User: The target is an acyl carrier protein from Paenibacillus: MNQNNLSQDINIIRELISSLSEPSRSIDSITTELAIENDLGIDSLQFIRFILEAEERLNRNIFNVENIAEIVTVGDIFELIQK

The starting binder is a nanobody: QVQLVETGGGLVQPGGSLKLSCAASGSISSILLTGWYRQAPGKQRELVATMLSNGIAFSEDSVKGRFTISRDNAKNTVYLQMNSLKPEDTAVYYCNAYETYYGRRQYWGQGTQVTVSS

Where do they meet?

Reply: On a mostly helical face of the target. All structures and binding effects here are computed, not measured, and numbering runs sequentially along each chain rather than by an antibody scheme.

The binder's Leu32 in CDR1 rests against the target's Asn64, Val65 and Ile68, and its Leu33 against Ile48 and Leu52. From CDR2, Thr50 and Phe58 meet the target's Ile48, while framework residues cover its Leu45. CDR3 reaches a more polar stretch, from the target's Glu55 to Asn61. This design is the first baseline.

User: How does binding change with isoleucine in place of the binder's Asn54 and lysine in place of Arg104?

Reply: Predicted binding erodes sharply. In the baseline, Asn54 in CDR2 touches the target's Val65. Arg104 in CDR3 lies along the target's Glu55, Asn59 and Arg60, hydrogen bonding to Asn59 and the Glu55 backbone. The variant has no reliable pose, and either mutation could be responsible.

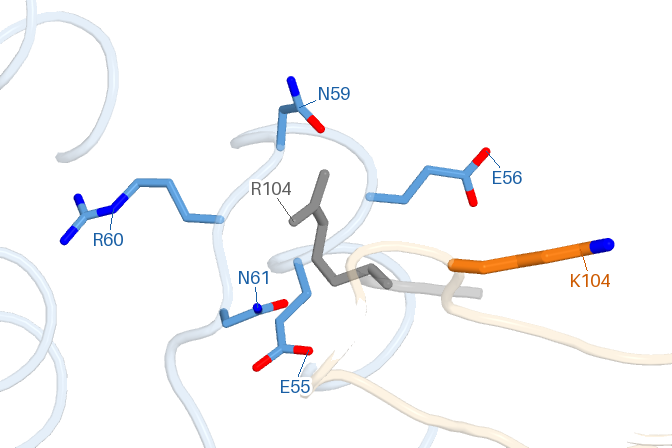
Lysine in place of Arg104, laid onto the baseline pose near the target's Glu55, Asn59 and Arg60, with the old side chain gray, the new one orange and target residues blue. These views use one predicted model apiece and draw its polar contacts as dashes; only those that persist from model to model count as bonds in the text.

User: Glycine in place of the binder's Ser53 and tyrosine in place of Arg104: keep or toss?

Reply: Toss; computed binding is far worse, and the complex cannot be placed with confidence. Ser53 only grazes the target's Val65. Glycine may make CDR2 floppier, and tyrosine cannot copy arginine's hydrogen bonding, but their effects are not separable.

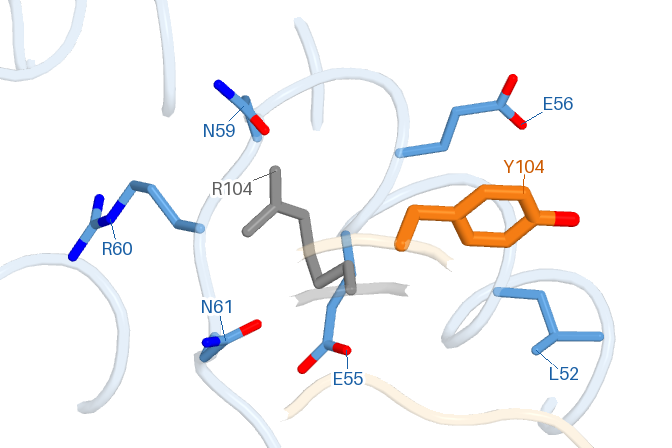
Tyrosine in place of Arg104, near the target's Leu52, Glu55 and Asn59.

User: Does valine in place of the binder's Leu52 retain, exceed or fall short of the baseline's binding?

Reply: It is predicted to fall short. This CDR2 leucine only brushes the target's Ile68, yet the shorter, branched valine leaves the pose uncertain. So slight a contact does not explain the loss; leucine may help shape the loop.

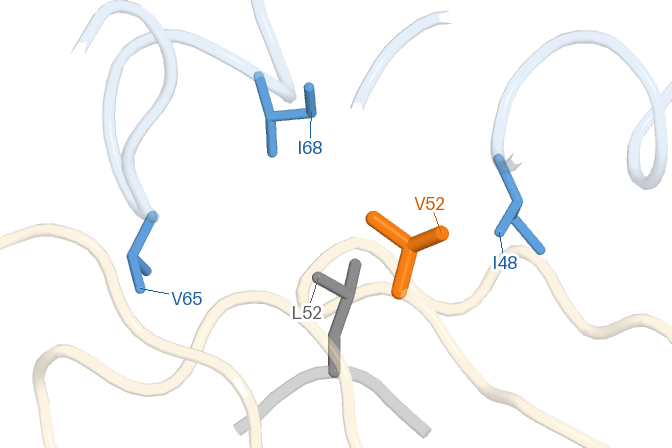
Valine in place of the binder's Leu52, with the target's Ile48, Val65 and Ile68.

User: Would you expect asparagine in place of Thr100, with glycine in place of Arg104, to loosen the binder's hold?

Reply: Yes, the modelled hold loosens. Thr100 in CDR3 has a backbone hydrogen bond to the target's Asn61, and glycine removes the whole side chain that lay along Glu55 to Arg60. No dependable pose emerges. A change in loop shape is one possible cause.

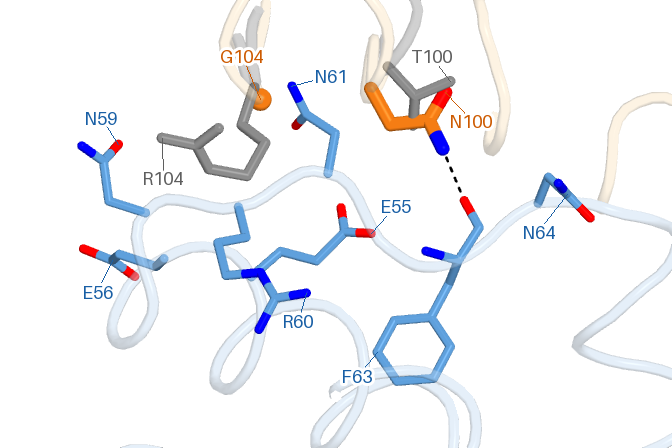
Asparagine in place of Thr100 and glycine in place of Arg104, near the target's Glu55, Asn59 and Asn61.

User: Is the variant with phenylalanine in place of Leu32 and histidine in place of Gln106 a stronger binder?

Reply: Yes, it is predicted to be much stronger. Phe32 keeps leucine's contacts with the target's Asn64, Val65 and Ile68 and adds Phe63, suggesting that a broad ring covers this largely hydrophobic patch more fully. In CDR3, Gln106 has no lasting contact, and His106 just reaches the target's Leu52. The contacts point toward Phe32, though neither mutation is tested alone. Both enter the baseline.

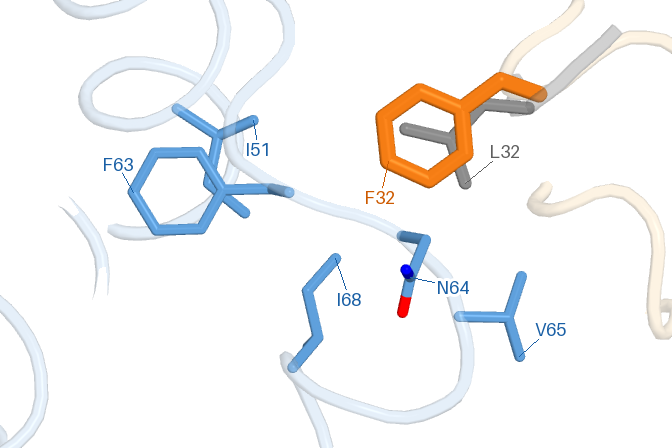
Phenylalanine in place of Leu32, among the target's Ile51, Phe63, Asn64, Val65 and Ile68.

User: What do aspartate in place of Phe32 and alanine in place of Leu33 do to the interaction?

Reply: They loosen it greatly in the prediction, leaving no trustworthy pose. Aspartate puts a charge where the ring meets the target's Phe63 and Ile68, and alanine is probably too short to replace leucine against its Ile48 and Leu52. Together they strip away much of CDR1's nonpolar surface.

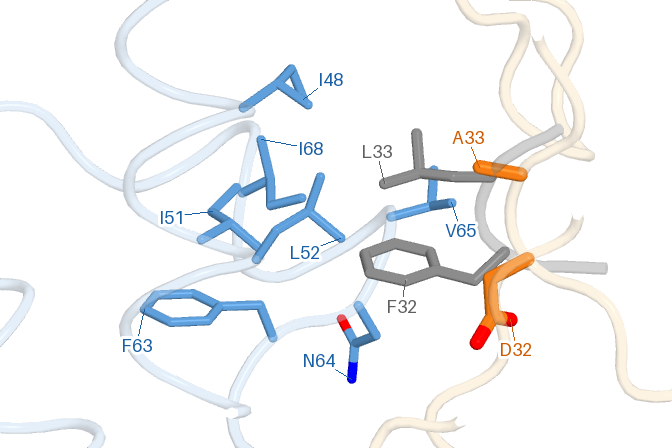
Aspartate in place of Phe32 and alanine in place of Leu33, laid onto the baseline pose by the target's Ile48, Leu52, Phe63 and Ile68.

User: How does asparagine in place of Arg104 change binding?

Reply: It leaves predicted binding about as is. In this baseline, Arg104 packs along the target's Glu55 and Asn59 to Asn61, makes its earlier hydrogen bonds and forms a salt bridge with Glu56. Asn104 makes only hydrogen bonds to the backbone of Glu55 and Arg60. Arginine's many contacts apparently bring little net benefit here, which cautions against blaming this position for the earlier losses. The baseline stays.

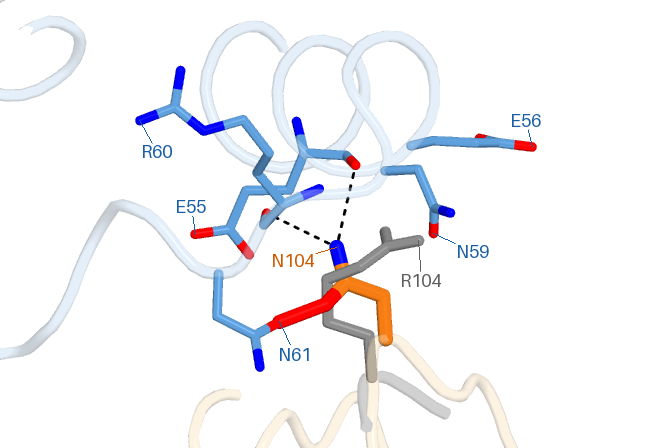
Asparagine in place of Arg104, beside the target's Glu55, Glu56 and Arg60.

User: Methionine in place of the binder's Leu52 and asparagine in place of Ser53: keep or toss?

Reply: Toss; modelled binding worsens. Leucine skims the target's Val65 and Ile68, whereas methionine settles against Val65. Position 53 remains marginal. Meanwhile, the binder's Phe32 loses Val65, so the new contact may simply displace an existing one.

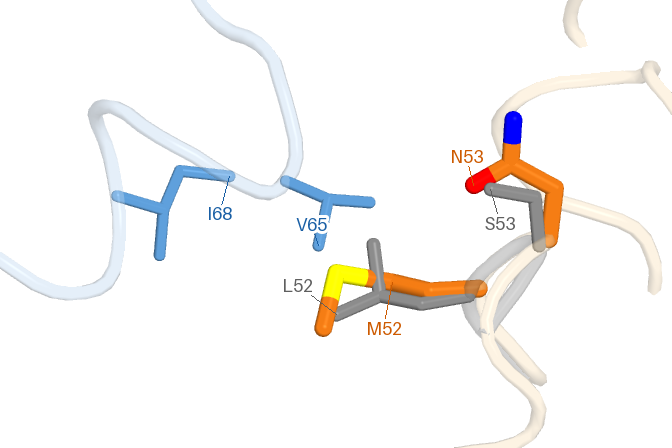
Methionine in place of the binder's Leu52 and asparagine in place of Ser53, near the target's Val65 and Ile68.

User: How does tyrosine in place of Phe32 measure up to the baseline?

Reply: Its computed binding falls short. Tyrosine still contacts the target's Asn64, Val65 and Ile68, but trades packing against Phe63 for a hydrogen bond to that residue's backbone. The binder's Arg104 also loses its salt bridge with Glu56. The new bond may not repay the cost of bringing a hydroxyl into a greasy patch.

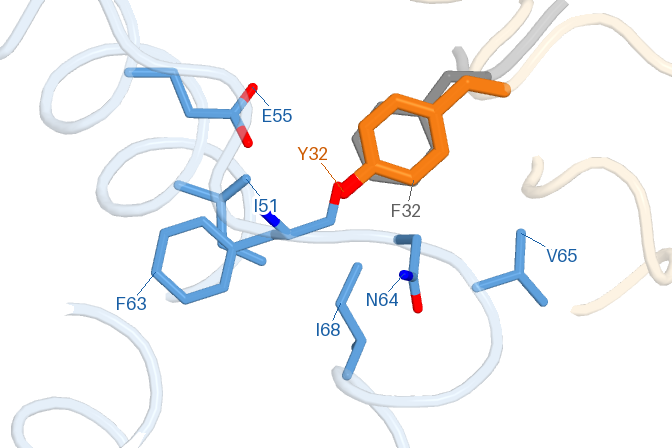
Tyrosine in place of Phe32, with the target's Phe63, Asn64, Val65 and Ile68.

User: Would you expect glutamates in place of both Tyr101 and Arg104 to loosen the hold?

Reply: No, they are predicted to tighten it. Position 101 in CDR3 has no steady target contact before or after, and Glu104 gives up all of arginine's. Instead, the binder's neighboring Arg105 now lies against the target's Glu55 and Glu56 and forms a salt bridge with Glu55. The gain may be indirect, from a loop arrangement that presents a better placed arginine. Both glutamates carry forward, their separate roles unknown.

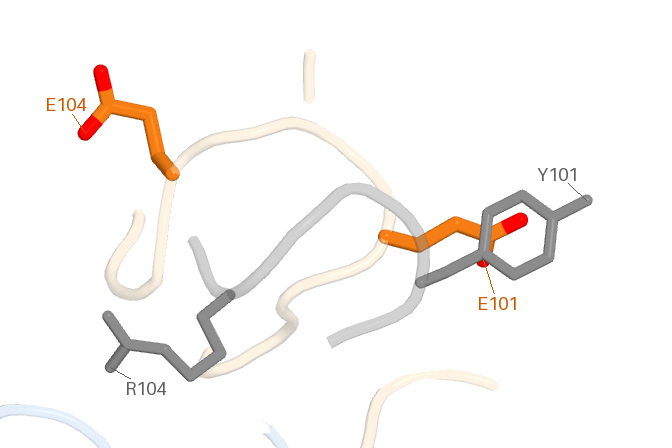
Glutamates in place of Tyr101 and Arg104, with the old binder laid onto the new pose and no target residue close enough to draw.

User: Does arginine in place of Glu99 make a stronger binder?

Reply: Yes, stronger by prediction. Glu99 in CDR3 has no persistent contact. Arg99 forms a salt bridge with the target's Glu55, packs against Asn61 and hydrogen bonds to the Phe63 backbone. Its long side chain and positive tip seem well matched to an acid with a backbone acceptor nearby. The binder's Arg105 also swaps a hydrogen bond to Asn59 for one to the Arg60 backbone, and Phe32 lets go of Val65. Arg99 joins the baseline.

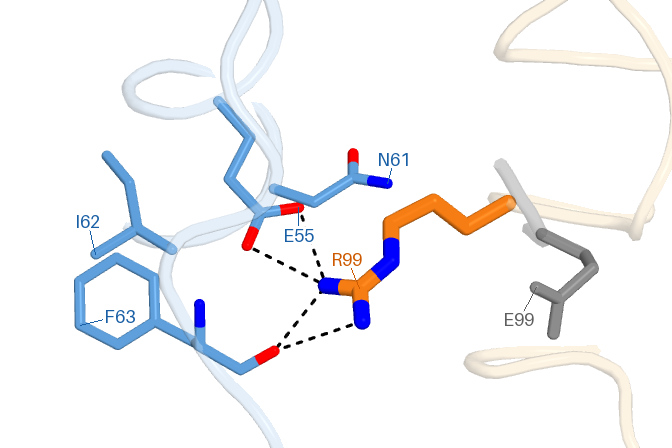
Arginine in place of Glu99, with the target's Glu55, Asn61, Ile62 and Phe63.

User: Say what glutamate in place of Phe32 and alanine in place of the binder's Ser59 do to the interaction.

Reply: The modelled interaction becomes far looser, with no clear pose. Ser59 in CDR2 hardly reaches the target's Leu45, while Phe32 sits against Phe63, Asn64 and Ile68. An acid on that patch is the likelier culprit, as with aspartate, although each came with a second mutation.

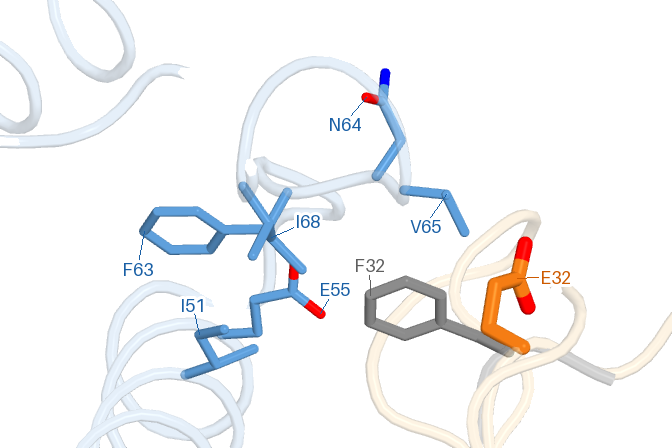
Glutamate in place of Phe32, laid onto the baseline pose near the target's Phe63, Asn64 and Ile68.

User: How is binding affected by leucine in place of Tyr98?

Reply: Predicted binding drops steeply. Tyr98 in CDR3 does two jobs, packing against the target's Leu52 and hydrogen bonding to Glu55. Leucine, shorter and without a hydroxyl, scarcely reaches either. The binder's Phe32 gains the target's Ile51, but Leu33 loses Ile48, Leu47 loses Leu45 and Arg105 stops packing on Glu56. Tyrosine therefore seems to seat the wider interface.

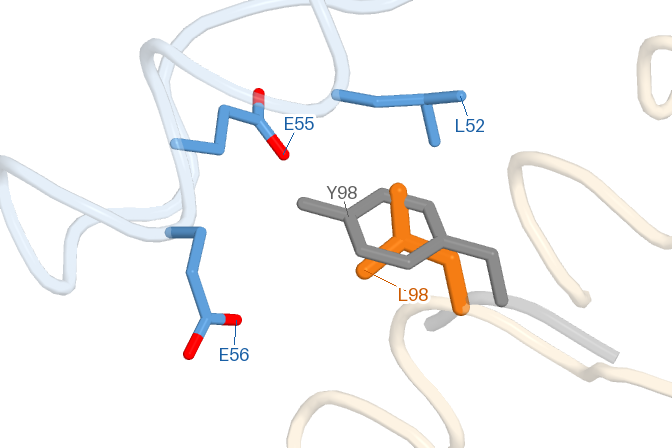
Leucine in place of Tyr98, beside the target's Leu52, Glu55 and Glu56.

User: Alanine in place of Arg99: keep or toss?

Reply: Toss; computed binding worsens. Alanine forfeits arginine's contacts with the target's Glu55, Asn61 and Phe63. The binder's Phe32 regains Val65 and Thr100 packs against Asn61, apparently without compensating. This suggests that arginine contributes something itself, beyond removing the original glutamate's negative charge.

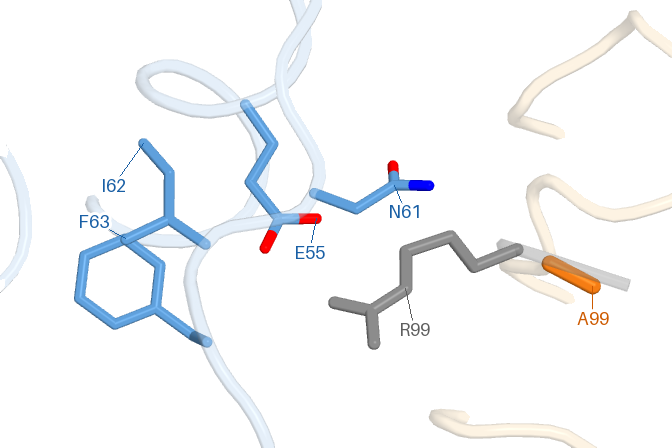
Alanine in place of Arg99, with the target's Glu55, Asn61 and Phe63.

User: With tyrosine in place of Leu33 and lysine in place of Arg99, is the baseline's binding retained, exceeded or missed?

Reply: The prediction falls far short, and the pose is unresolved. Tyrosine may be too bulky for leucine's spot against the target's Ile48 and Leu52. Lysine keeps the charge but may not span Glu55 and the Phe63 backbone as arginine does. Either could account for the loss.

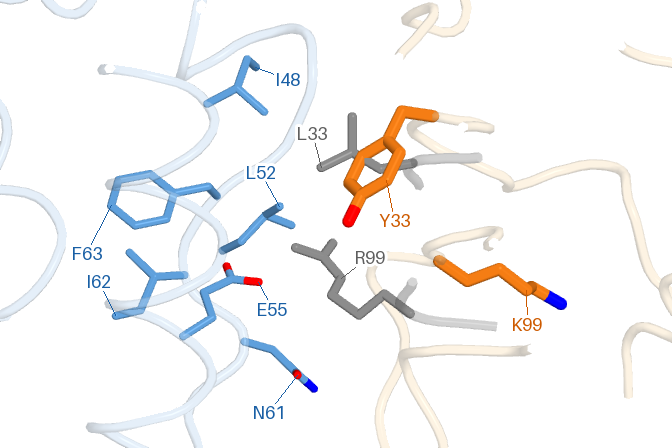
Tyrosine in place of Leu33 and lysine in place of Arg99, near the target's Ile48, Leu52, Glu55 and Phe63.

User: Would you expect glycine in place of Leu33 and valine in place of the binder's Ser59 to loosen the hold?

Reply: Yes, the expected hold is much looser, with no convincing pose. Glycine leaves no side chain for the target's Ile48 and Leu52, whereas Ser59 has only a faint contact with Leu45 to lose. Position 33 is the more plausible cause, though it is never changed alone.

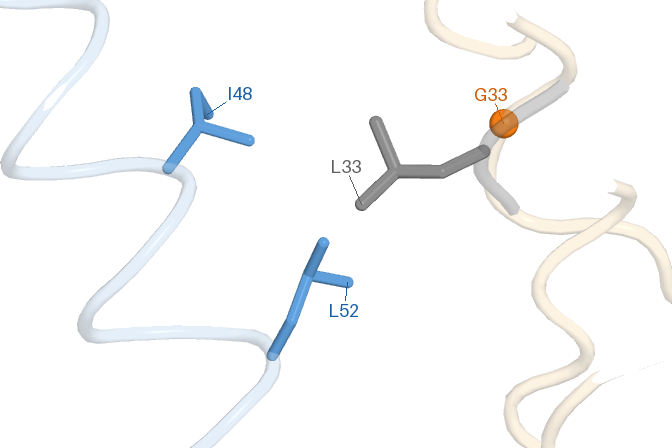
Glycine in place of Leu33, with the target's Ile48 and Leu52.

User: Which design comes out best, and what does this target want from a binder?

Reply: The best carries Phe32, Arg99, Glu101, Glu104 and His106. It has a confidently modelled interface and is predicted to bind far better than the start: QVQLVETGGGLVQPGGSLKLSCAASGSISSIFLTGWYRQAPGKQRELVATMLSNGIAFSEDSVKGRFTISRDNAKNTVYLQMNSLKPEDTAVYYCNAYRTEYGERHYWGQGTQVTVSS

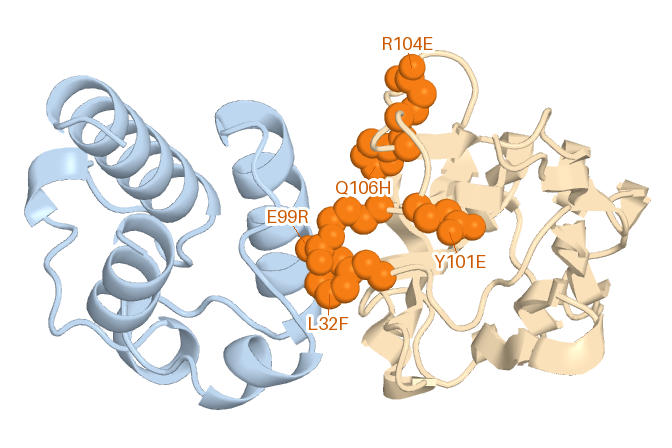
The whole final complex, with the target pale blue, the binder pale orange and side chains that differ from the start as orange spheres.

The predictions favor nonpolar cover from CDR1: phenylalanine at 32 against the target's Phe63, Asn64 and Ile68, and leucine at 33 against its Ile48 and Leu52. From CDR3 they favor tyrosine at 98, linking the target's Leu52 and Glu55, and arginines at 99 and 105 that pair with Glu55 and bond to nearby backbone. His106 adds a modelled hydrogen bond to Glu56, while position 104 need not touch the target at all.

They disfavor tyrosine at 32, leucine at 98, alanine at 99 and valine at the binder's 52. On the weaker evidence of paired mutations, they also argue against acids at 32, much smaller or larger side chains at 33, and changes to CDR2 positions 53 and 54.